Scientist: The target is molybdenum cofactor cytidylyltransferase from Chitinophaga, possibly one domain of it: MTGIIILAAGASQRLGQPKQLLPFRGSTLLGKITSTAIESNIGPVLVTLGAFAEQVKPALASLHCKVTVNHHWEAGMGNTVAFGVTEFLRIYTNVSKLFLLVCDQPFIDARLLHRMQALRSPIVACRYEYNIGTPALFSEPYFAALQALQGSTGAKKLLTTHKDQVATIDFPEGIIDIDTIKDYHELLAQ

The starting minibinder is: SSDAEEDAEVIEIFLLMLVVLFKKIRRFVAERRASGDGDLSSAELERQALARYGHFADSFSARLRRRAGPSISEERIRELEAERDAVFRRAAQ

Modelled complex:
């Protein structure tokens, strides 16, 4: 089966609020991306928290997902990915593929995730601007490499190292983050 | 969601792209001026910004045009594309 891991362990804040809790489309940033993942019906959803975990958890309270906390989130994104993948594989058996999503890409939708799942490549990633990145879909041969990630470099290291095994899907709106949305709304209020 | 809601989202994403584009071009211009390219006119910087970011911006215009119809008129698309062109000019100043 295919699972979905949402990486939400970061310590970023805006005006004293964790970035995960910033308002977006009648919900929080984290709440909306998590709902999108659940409603895709691809498979089980695991949300990996870290910084501000107790403050952030209530945003997920009504959602049909599992939540785990990486208490070592300060070690960096590589540590959080390794932790999230390890926790997913501990909870679920017969996992053939894993999606990695970050909560700061608010325009991820179910159609994108289904298009990625339809590709047969061992790794599927998104192309935006001049880069490839999340959402990313890894097949089982890469799970050990994901579990071995350390430091500040996330799954992007594997995308560059294994570039010949990566198929890409165009996702230009993947560069739009919550800060861009906030700036746009401030311009409209002038 | 309805077709009208999807069309509204495509327009919103286009407008958000213009915010991203403005910031990127402002950074690009600042870097060129700081690197000793301070003799370049705004018109030359605009041409360089178009060469660098034009394809990125065109992908969003293509999305609008694929959805042309009752909710996204040809006139509205031309207005949005004119705003994009103004972003290139203003950000290059």
């Amino acid at each position: 089966m295919t699972g979905i891991i949402i990486l939400a362990a970061g310590a970023s804040q805006r005006l004293g609020q964790p970035k995960q809790l910033l308002p977006f489309r009648g919900s929080t940033l984290l709440g909306k991306i998590t709902s999108t993942a659940i409603e895709s019906n691809i498979g089980p959803v695991l949300v990996t928290l870290g910084a501000f975990a107790e403050q952030v958890k209530p945003a997920l309270a009504s959602l049909h997902c599992k939540v785990t906390v990486n208490h070592h989130w300060e070690a960096g994104m590589g540590n959080t990915v390794a932790f999230g993948v390890t926790e997913f594989l501990r909870i679920y058996t017969n996992v053939s593929k894993l999606f990695l999503l970050v909560c700061d890409q608010p325009f991820i939708d179910a159609r994108l995730l289904h298009r990625m799942q339809a590709l047969r490549s061992p790794i599927v990633a998104c192309r935006y601007e001049y880069n490839i990145g999340t959402p990313a879909l890894f097949s089982e041969p890469y799970f050990a490499a994901l579990q071995a990630l350390q430091g500040s470099t996330g799954a992007k290291k594997l995308l560059t190292t294994h570039k010949d095994q990566v198929a890409t899907i165009d996702f230009p709106e993947g560069i739009i983050d919550i800060d861009t949305i906030k700036d746009y709304h401030e311009l409209l209020a002038q | 969601s309805s077709d009208a809601e999807e069309d509204a989202e495509v327009i919103e994403i286009f407008l958000l792209m213009l915010v991203v584009l403005f910031k990127k071009i402002r950074r690009f211009v600042a870097e060129r001026r700081a690197s000793g390219d301070g003799d370049l006119s705004s018109a030359e910087l605009e041409r360089q910004a178009l060469a660098r970011y034009g394809h990125f911006a065109d992908s969003f215009s293509a999305r609008l045009r694929r959805r042309a119809g009752p909710s996204i008129s040809e006139e509205r698309i031309r207005e949005l594309e004119a705003e994009r062109d103004a972003v290139f000019r203003r950000a290059a100043q």

Every structure here is modelled, and every verdict on binding is a prediction from scoring that model's interface, not a measurement.

What happens in the first round, with I13W in the binder's first helix?

Colleague: The modelled interface deteriorates. Binder Ile13 rests against target Phe107, whereas tryptophan lies against target Glu173 instead, and binder Phe60 loses touch with target Pro172. Trading a nonpolar partner for a charged one probably suits the large ring poorly. Ile13 stays.

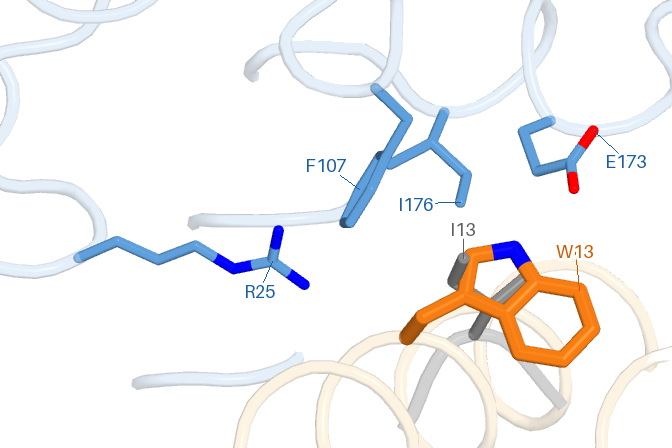
I13W near target Phe107 and Glu173, with the old side chain gray, the new one orange and target residues blue. These views use one predicted model apiece and draw its polar contacts as dashes; the discussion ignores those that don't recur across predictions.

Scientist: What about K23H, farther along that helix?

Colleague: It scores below the starting design and is dropped. Binder Lys23 forms a salt bridge with target Asp183, which histidine only grazes. Being shorter and mostly uncharged, histidine likely lacks both the reach and the charge for that pairing.

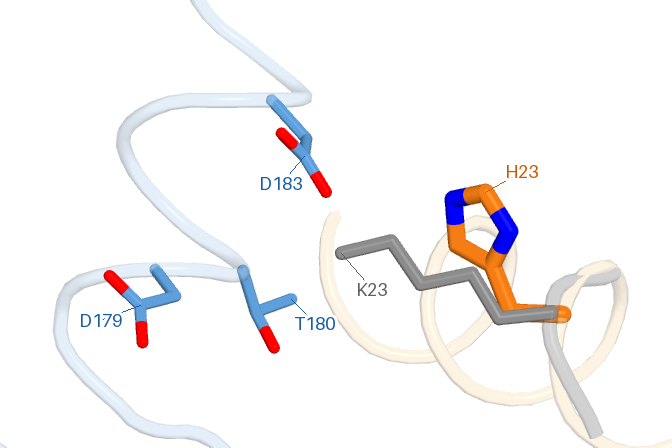
K23H beside target Asp179, Thr180 and Asp183.

Scientist: How does L15G fare?

Colleague: The modelled interface improves, making this the running best. Glycine gives up most of binder Leu15's contact with target Tyr184. Elsewhere, binder Glu9 and Arg63 settle against target Arg25 and Glu173 respectively, and binder Arg67 gains a salt bridge to target Asp109. The benefit may come from a small shift in how the binder sits, since glycine itself adds no contact.

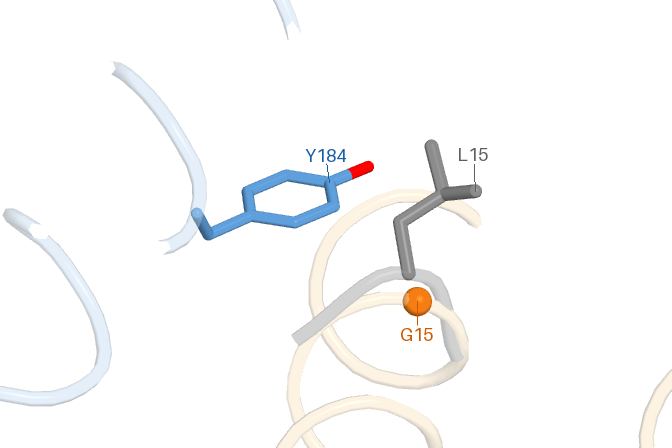
L15G next to target Tyr184.

Scientist: With Gly15 in place, what does S59Y do in the second helix?

Colleague: That design is inferior by the score. Tyrosine touches target Pro172 just as serine does, and binder Arg52 gains a hydrogen bond to target Tyr130, but binder Phe56 loses its contact with target Tyr128. The added ring may disturb its neighbour one helical turn away. Ser59 is kept.

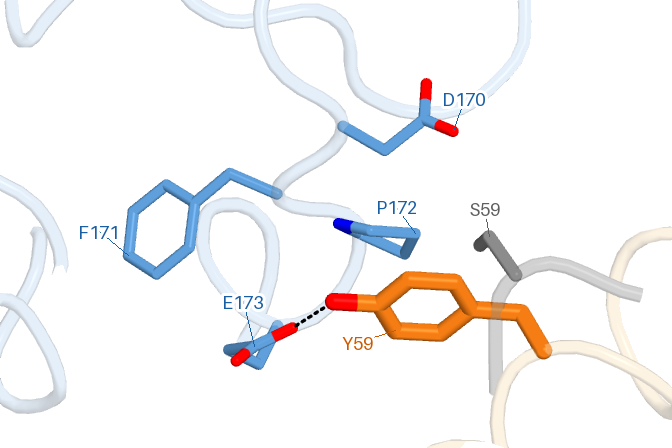
S59Y alongside target Asp170, Phe171, Pro172 and Glu173.

Scientist: Suppose G15V, F56N and F60L come together?

Colleague: They score below the running best. Binder Val15 meets target Tyr184, and binder Met17 reaches target Ile175. However, binder Phe56 had covered target Tyr128, Glu129, Pro172 and Ile175, while asparagine merely brushes target Tyr130. Binder positions 59 and 60 also let go of target Pro172, and binder Arg52 comes away from target Tyr130. Lost aromatic packing is a plausible cause, though the edits cannot be judged separately.

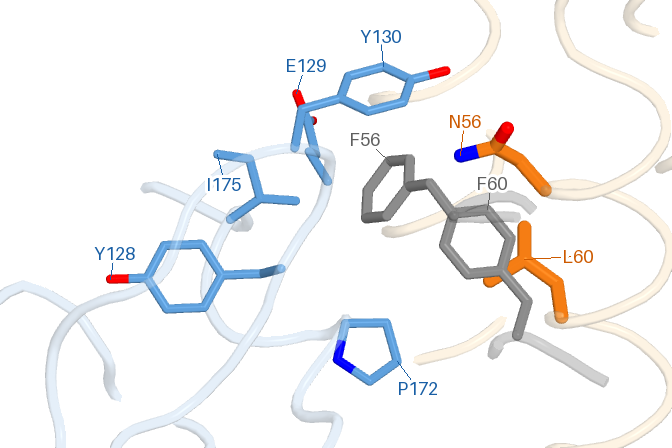
F56N and F60L with target Tyr128, Glu129, Tyr130, Pro172 and Ile175.

Scientist: And R67H, on the second helix?

Colleague: The score is essentially unchanged, so Arg67 stays. That binder arginine pairs with target Asp109 but also sits close to the positive charge of target Arg111. Histidine loses the salt bridge and hydrogen-bonds to Arg111. Giving up an attraction and relieving a repulsion may roughly cancel.

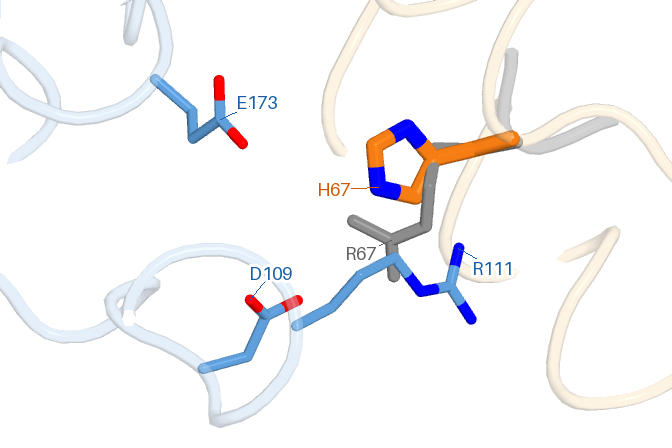
R67H near target Asp109 and Arg111.

Scientist: What comes of R63W, one turn earlier?

Colleague: It is superior by the score and joins Gly15 in the running best. Like arginine, binder Trp63 lies against target Pro172 and Glu173, with a hydrogen bond to Glu173 replacing the salt bridge. Binder Ser59 loosens from Pro172. Tryptophan probably suits this spot because its broad ring can cover proline while it still donates a hydrogen bond.

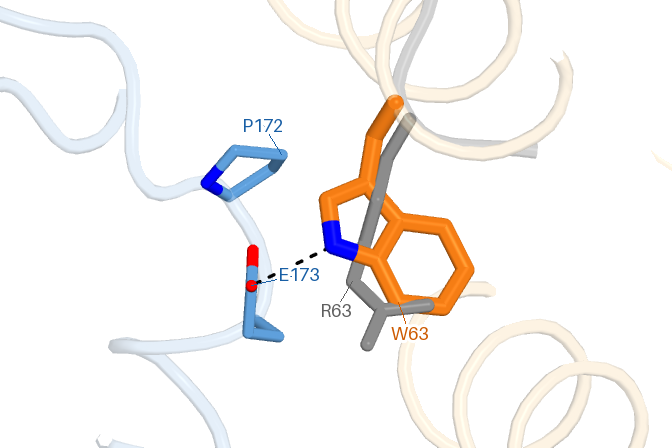
R63W against target Pro172 and Glu173.

Scientist: How does that design respond to S59M?

Colleague: It scores about level, and the edit is not kept. Binder Ser59 hardly reaches the target, while methionine contacts target Tyr128, Asp170 and Pro172. Binder His55 also gains a hydrogen bond to target Arg127. But binder Phe56 loses target Pro172, so the packing may be more redistributed than strengthened.

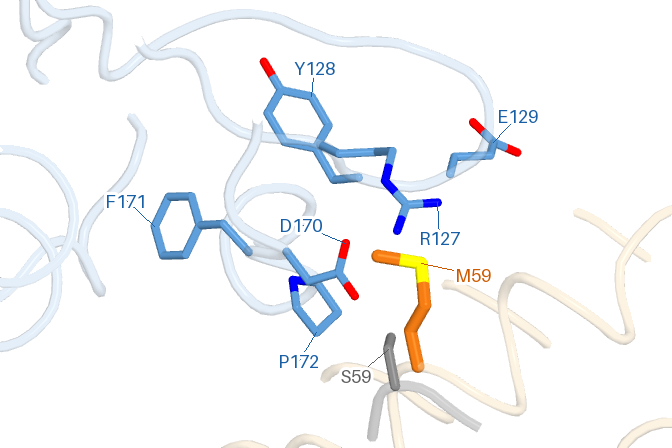
S59M among target Arg127, Tyr128, Asp170 and Pro172.

Scientist: Back on the first helix, what about L16I?

Colleague: The modelled interface holds steady, and Leu16 remains. Both side chains touch target Phe107, Ile176 and Tyr184, with isoleucine exchanging target Ile181 for Thr180. This largely hydrophobic patch appears to accept either shape at the same size.

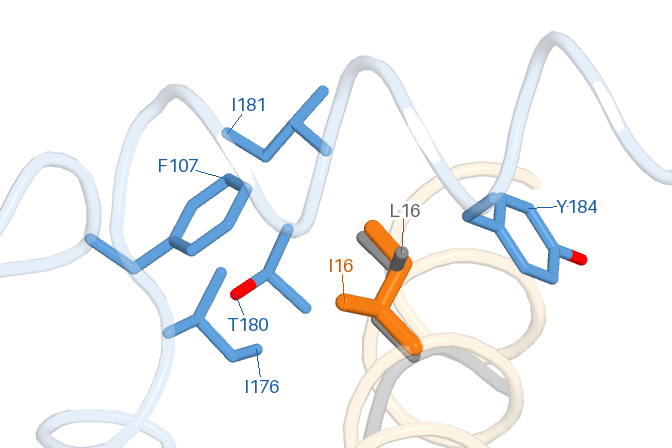
L16I with target Phe107, Ile176, Thr180, Ile181 and Tyr184.

Scientist: The next round combines E6G, A51I and R66V. What is the result?

Colleague: The modelled interface deteriorates, so none is carried forward. Binder Glu6 loses its salt bridge to target Arg111, and binder position 51 still only skims target Tyr130. Replacing binder Arg66 removes a like-charge encounter with target Arg115, but also the packing against it. Those losses may outweigh new contacts elsewhere, including a salt bridge from binder Arg67 to target Glu173. No single edit can be blamed.

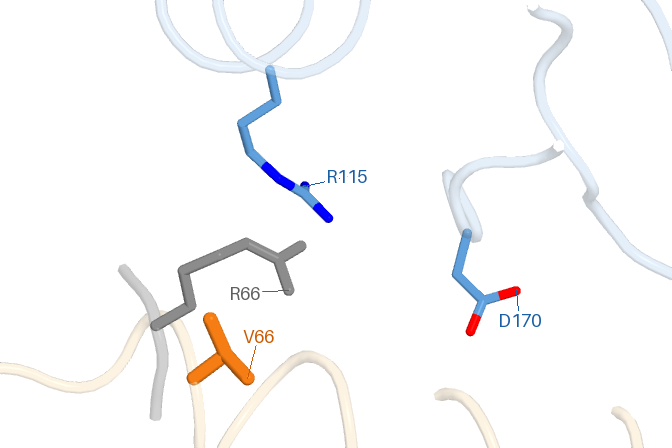
R66V near target Arg115 and Asp170.

Scientist: What does I13F do?

Colleague: It scores far below the running best. Phenylalanine keeps the contact with target Phe107, yet binder Glu9 loses its salt bridge to target Arg25, binder Glu12 its hydrogen bond to target His185, and binder Met17 its contact with target Ile176. Gains at binder Val19 and Arg67 do not compensate. Taken with I13W, this suggests that an aromatic ring at position 13 is too bulky for the surrounding contacts to stay intact.

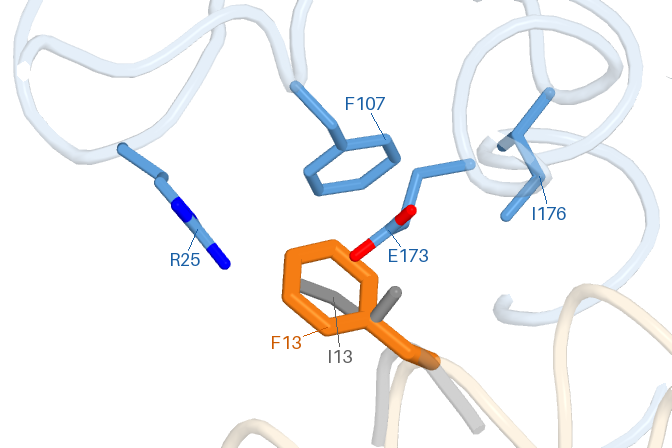
I13F beside target Arg25, Phe107, Glu173 and Ile176.

Scientist: How about G15L, R27E and Y53F together?

Colleague: This combination scores above the running best and replaces it. The contacts do not explain why. The restored binder Leu15 just grazes target Tyr184, binder position 27 has no lasting target contact before or after, and binder Phe53 only brushes target Glu129 and Tyr130. Binder Arg66 even stops packing against target Arg115. Credit cannot be assigned, but glycine at position 15 is evidently not required.

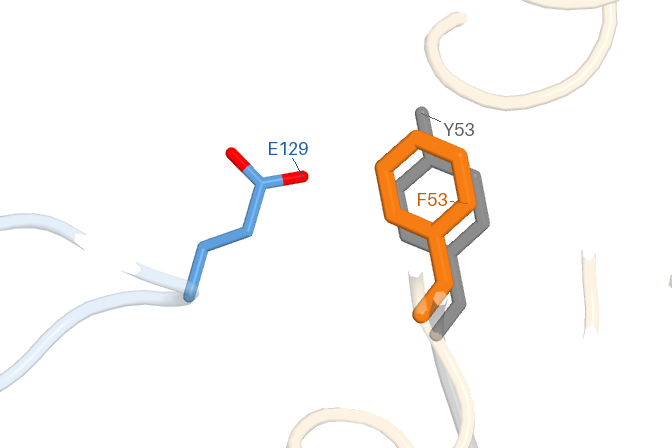
Y53F near target Glu129.

Scientist: From there, what happens with A91G in the third helix?

Colleague: There is no appreciable change in score, and Ala91 stays. Neither residue holds a contact with the target, which fits a neutral result, although binder Val20 picks up target Ile176.

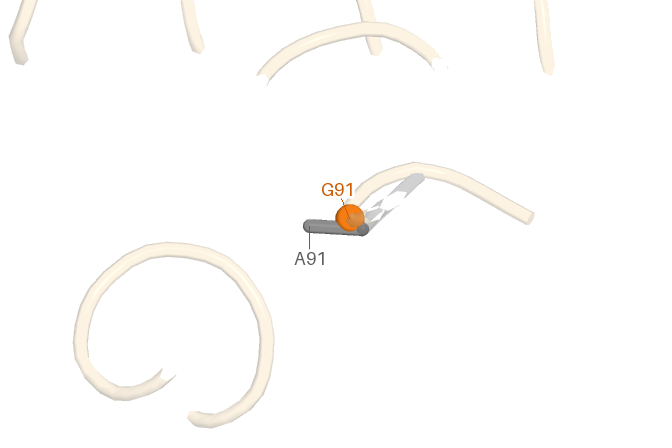
A91G, with no target residue close enough to be drawn.

Scientist: And a round with M17F, F56I and S59K?

Colleague: The result is inferior by the score. Binder Phe17 keeps methionine's contacts with target Pro172, Glu173 and Ile176 and adds Ile175. Binder Ile56, though, touches target Glu129 and Tyr130 while abandoning Tyr128, Pro172 and Ile175. Binder Lys59 brings a positive charge near target Arg127. The salt bridge from binder Lys23 to target Asp183 returns, while that from binder Arg67 to target Asp109 disappears. The missing ring at 56 and the repulsion at 59 are both suspects.

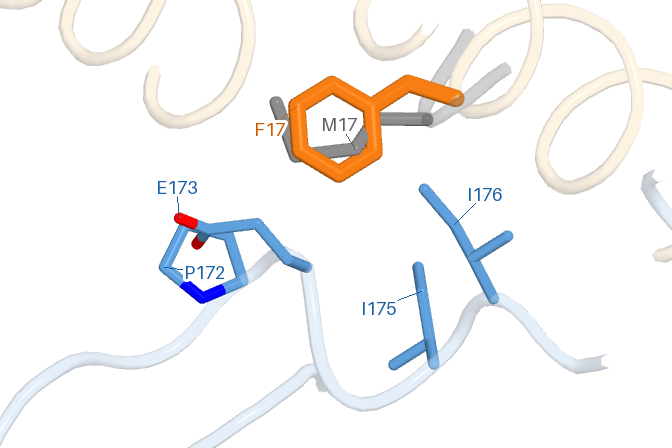
M17F with target Pro172, Glu173, Ile175 and Ile176.

Scientist: Where do L15V, L16W and F56N lead?

Colleague: The modelled interface deteriorates sharply. Binder Val15 rests on target Tyr184, and binder Trp16 retains leucine's partners except target Thr180. Binder Asn56 hydrogen-bonds to the backbone of target Tyr128 but gives up phenylalanine's broad packing, and binder Glu12 loses target His185. One hydrogen bond probably cannot replace that ring, and tryptophan may crowd its patch, but the effects are entangled.

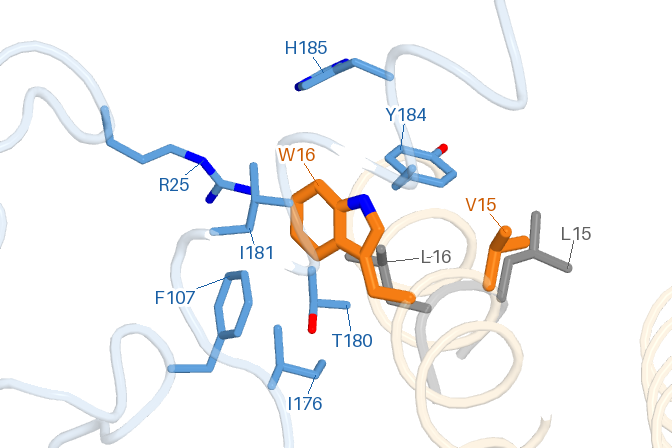
L16W and L15V near target Phe107, Ile176, Ile181, Tyr184 and His185.

Scientist: What about F56S, F60I and R67G, all on the second helix?

Colleague: They score below the running best. Binder Ser56 swaps the ring's packing for a hydrogen bond to the backbone of target Glu129, binder Ile60 scarcely reaches target Pro172, and binder Gly67 loses target Asp109 and Arg111. New contacts from binder Glu12 and His55 do not make up the difference. Every design lacking binder Phe56 has fallen short, which suggests it matters, though it is never edited alone.

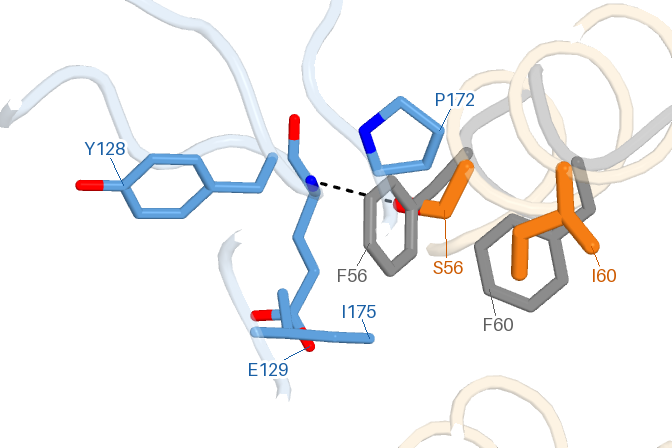
F56S and F60I beside target Tyr128, Glu129, Pro172 and Ile175.

Scientist: How does S59M fare on the current running best?

Colleague: Again it scores about the same, so Ser59 stays. Methionine turns serine's faint contacts with target Asp170 and Pro172 into real packing, but extra contact here brings no clear predicted gain.

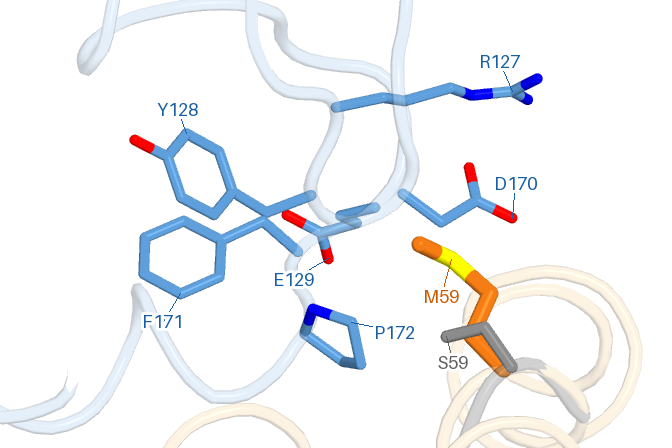
S59M near target Tyr128, Asp170 and Pro172.

Scientist: Which design is best overall?

Colleague: The one from the round with G15L, R27E and Y53F, which scores far above the start and has a confidently predicted interface. Since position 15 has returned to leucine, its net edits are R27E, Y53F and R63W.

Its sequence is: SSDAEEDAEVIEIFLLMLVVLFKKIREFVAERRASGDGDLSSAELERQALARFGHFADSFSAWLRRRAGPSISEERIRELEAERDAVFRRAAQ

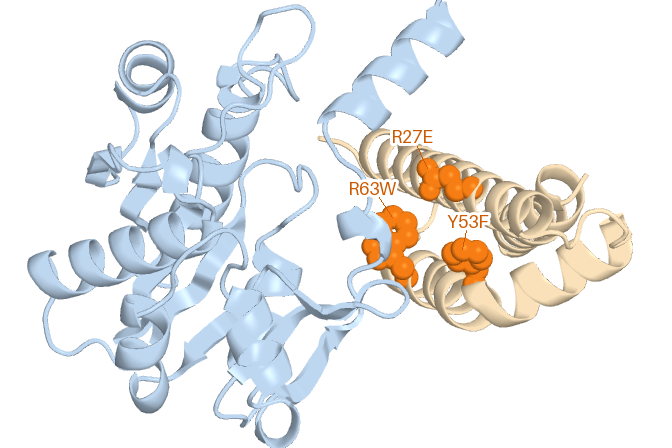
The whole final complex, with the target pale blue, the binder pale orange and side chains that differ from the start as orange spheres.

Scientist: So what does this target want from a binder?

Colleague: The predictions favor two helices presenting a nonpolar face with polar contacts around it. On the binder's first helix, they favor medium-sized hydrophobic side chains: Ile13 on target Phe107, and leucine or isoleucine at 16 among target Phe107, Ile176 and Tyr184. Binder Met17, Val19 and Val20 extend that surface.

On the second helix, they favor aromatic rings around target Pro172, supplied by binder Phe56, Phe60 and Trp63. Only the benefit of Trp63, which also hydrogen-bonds to target Glu173, is isolated by a single edit.

Around the edge, binder Glu9, Lys24 and Arg67 pair with target Arg25, Glu129 and Asp109 respectively. Binder Glu12 hydrogen-bonds to target His185, and binder Ala51 and Arg52 make backbone hydrogen bonds to target Tyr130. Lysine is favored over histidine at binder position 23, although its salt bridge comes and goes.

The predictions argue against aromatic rings at binder position 13, tyrosine at 59, and combinations that strip the rings from 56 and 60. An added contact is worth little in these models if it displaces the contacts of its neighbours.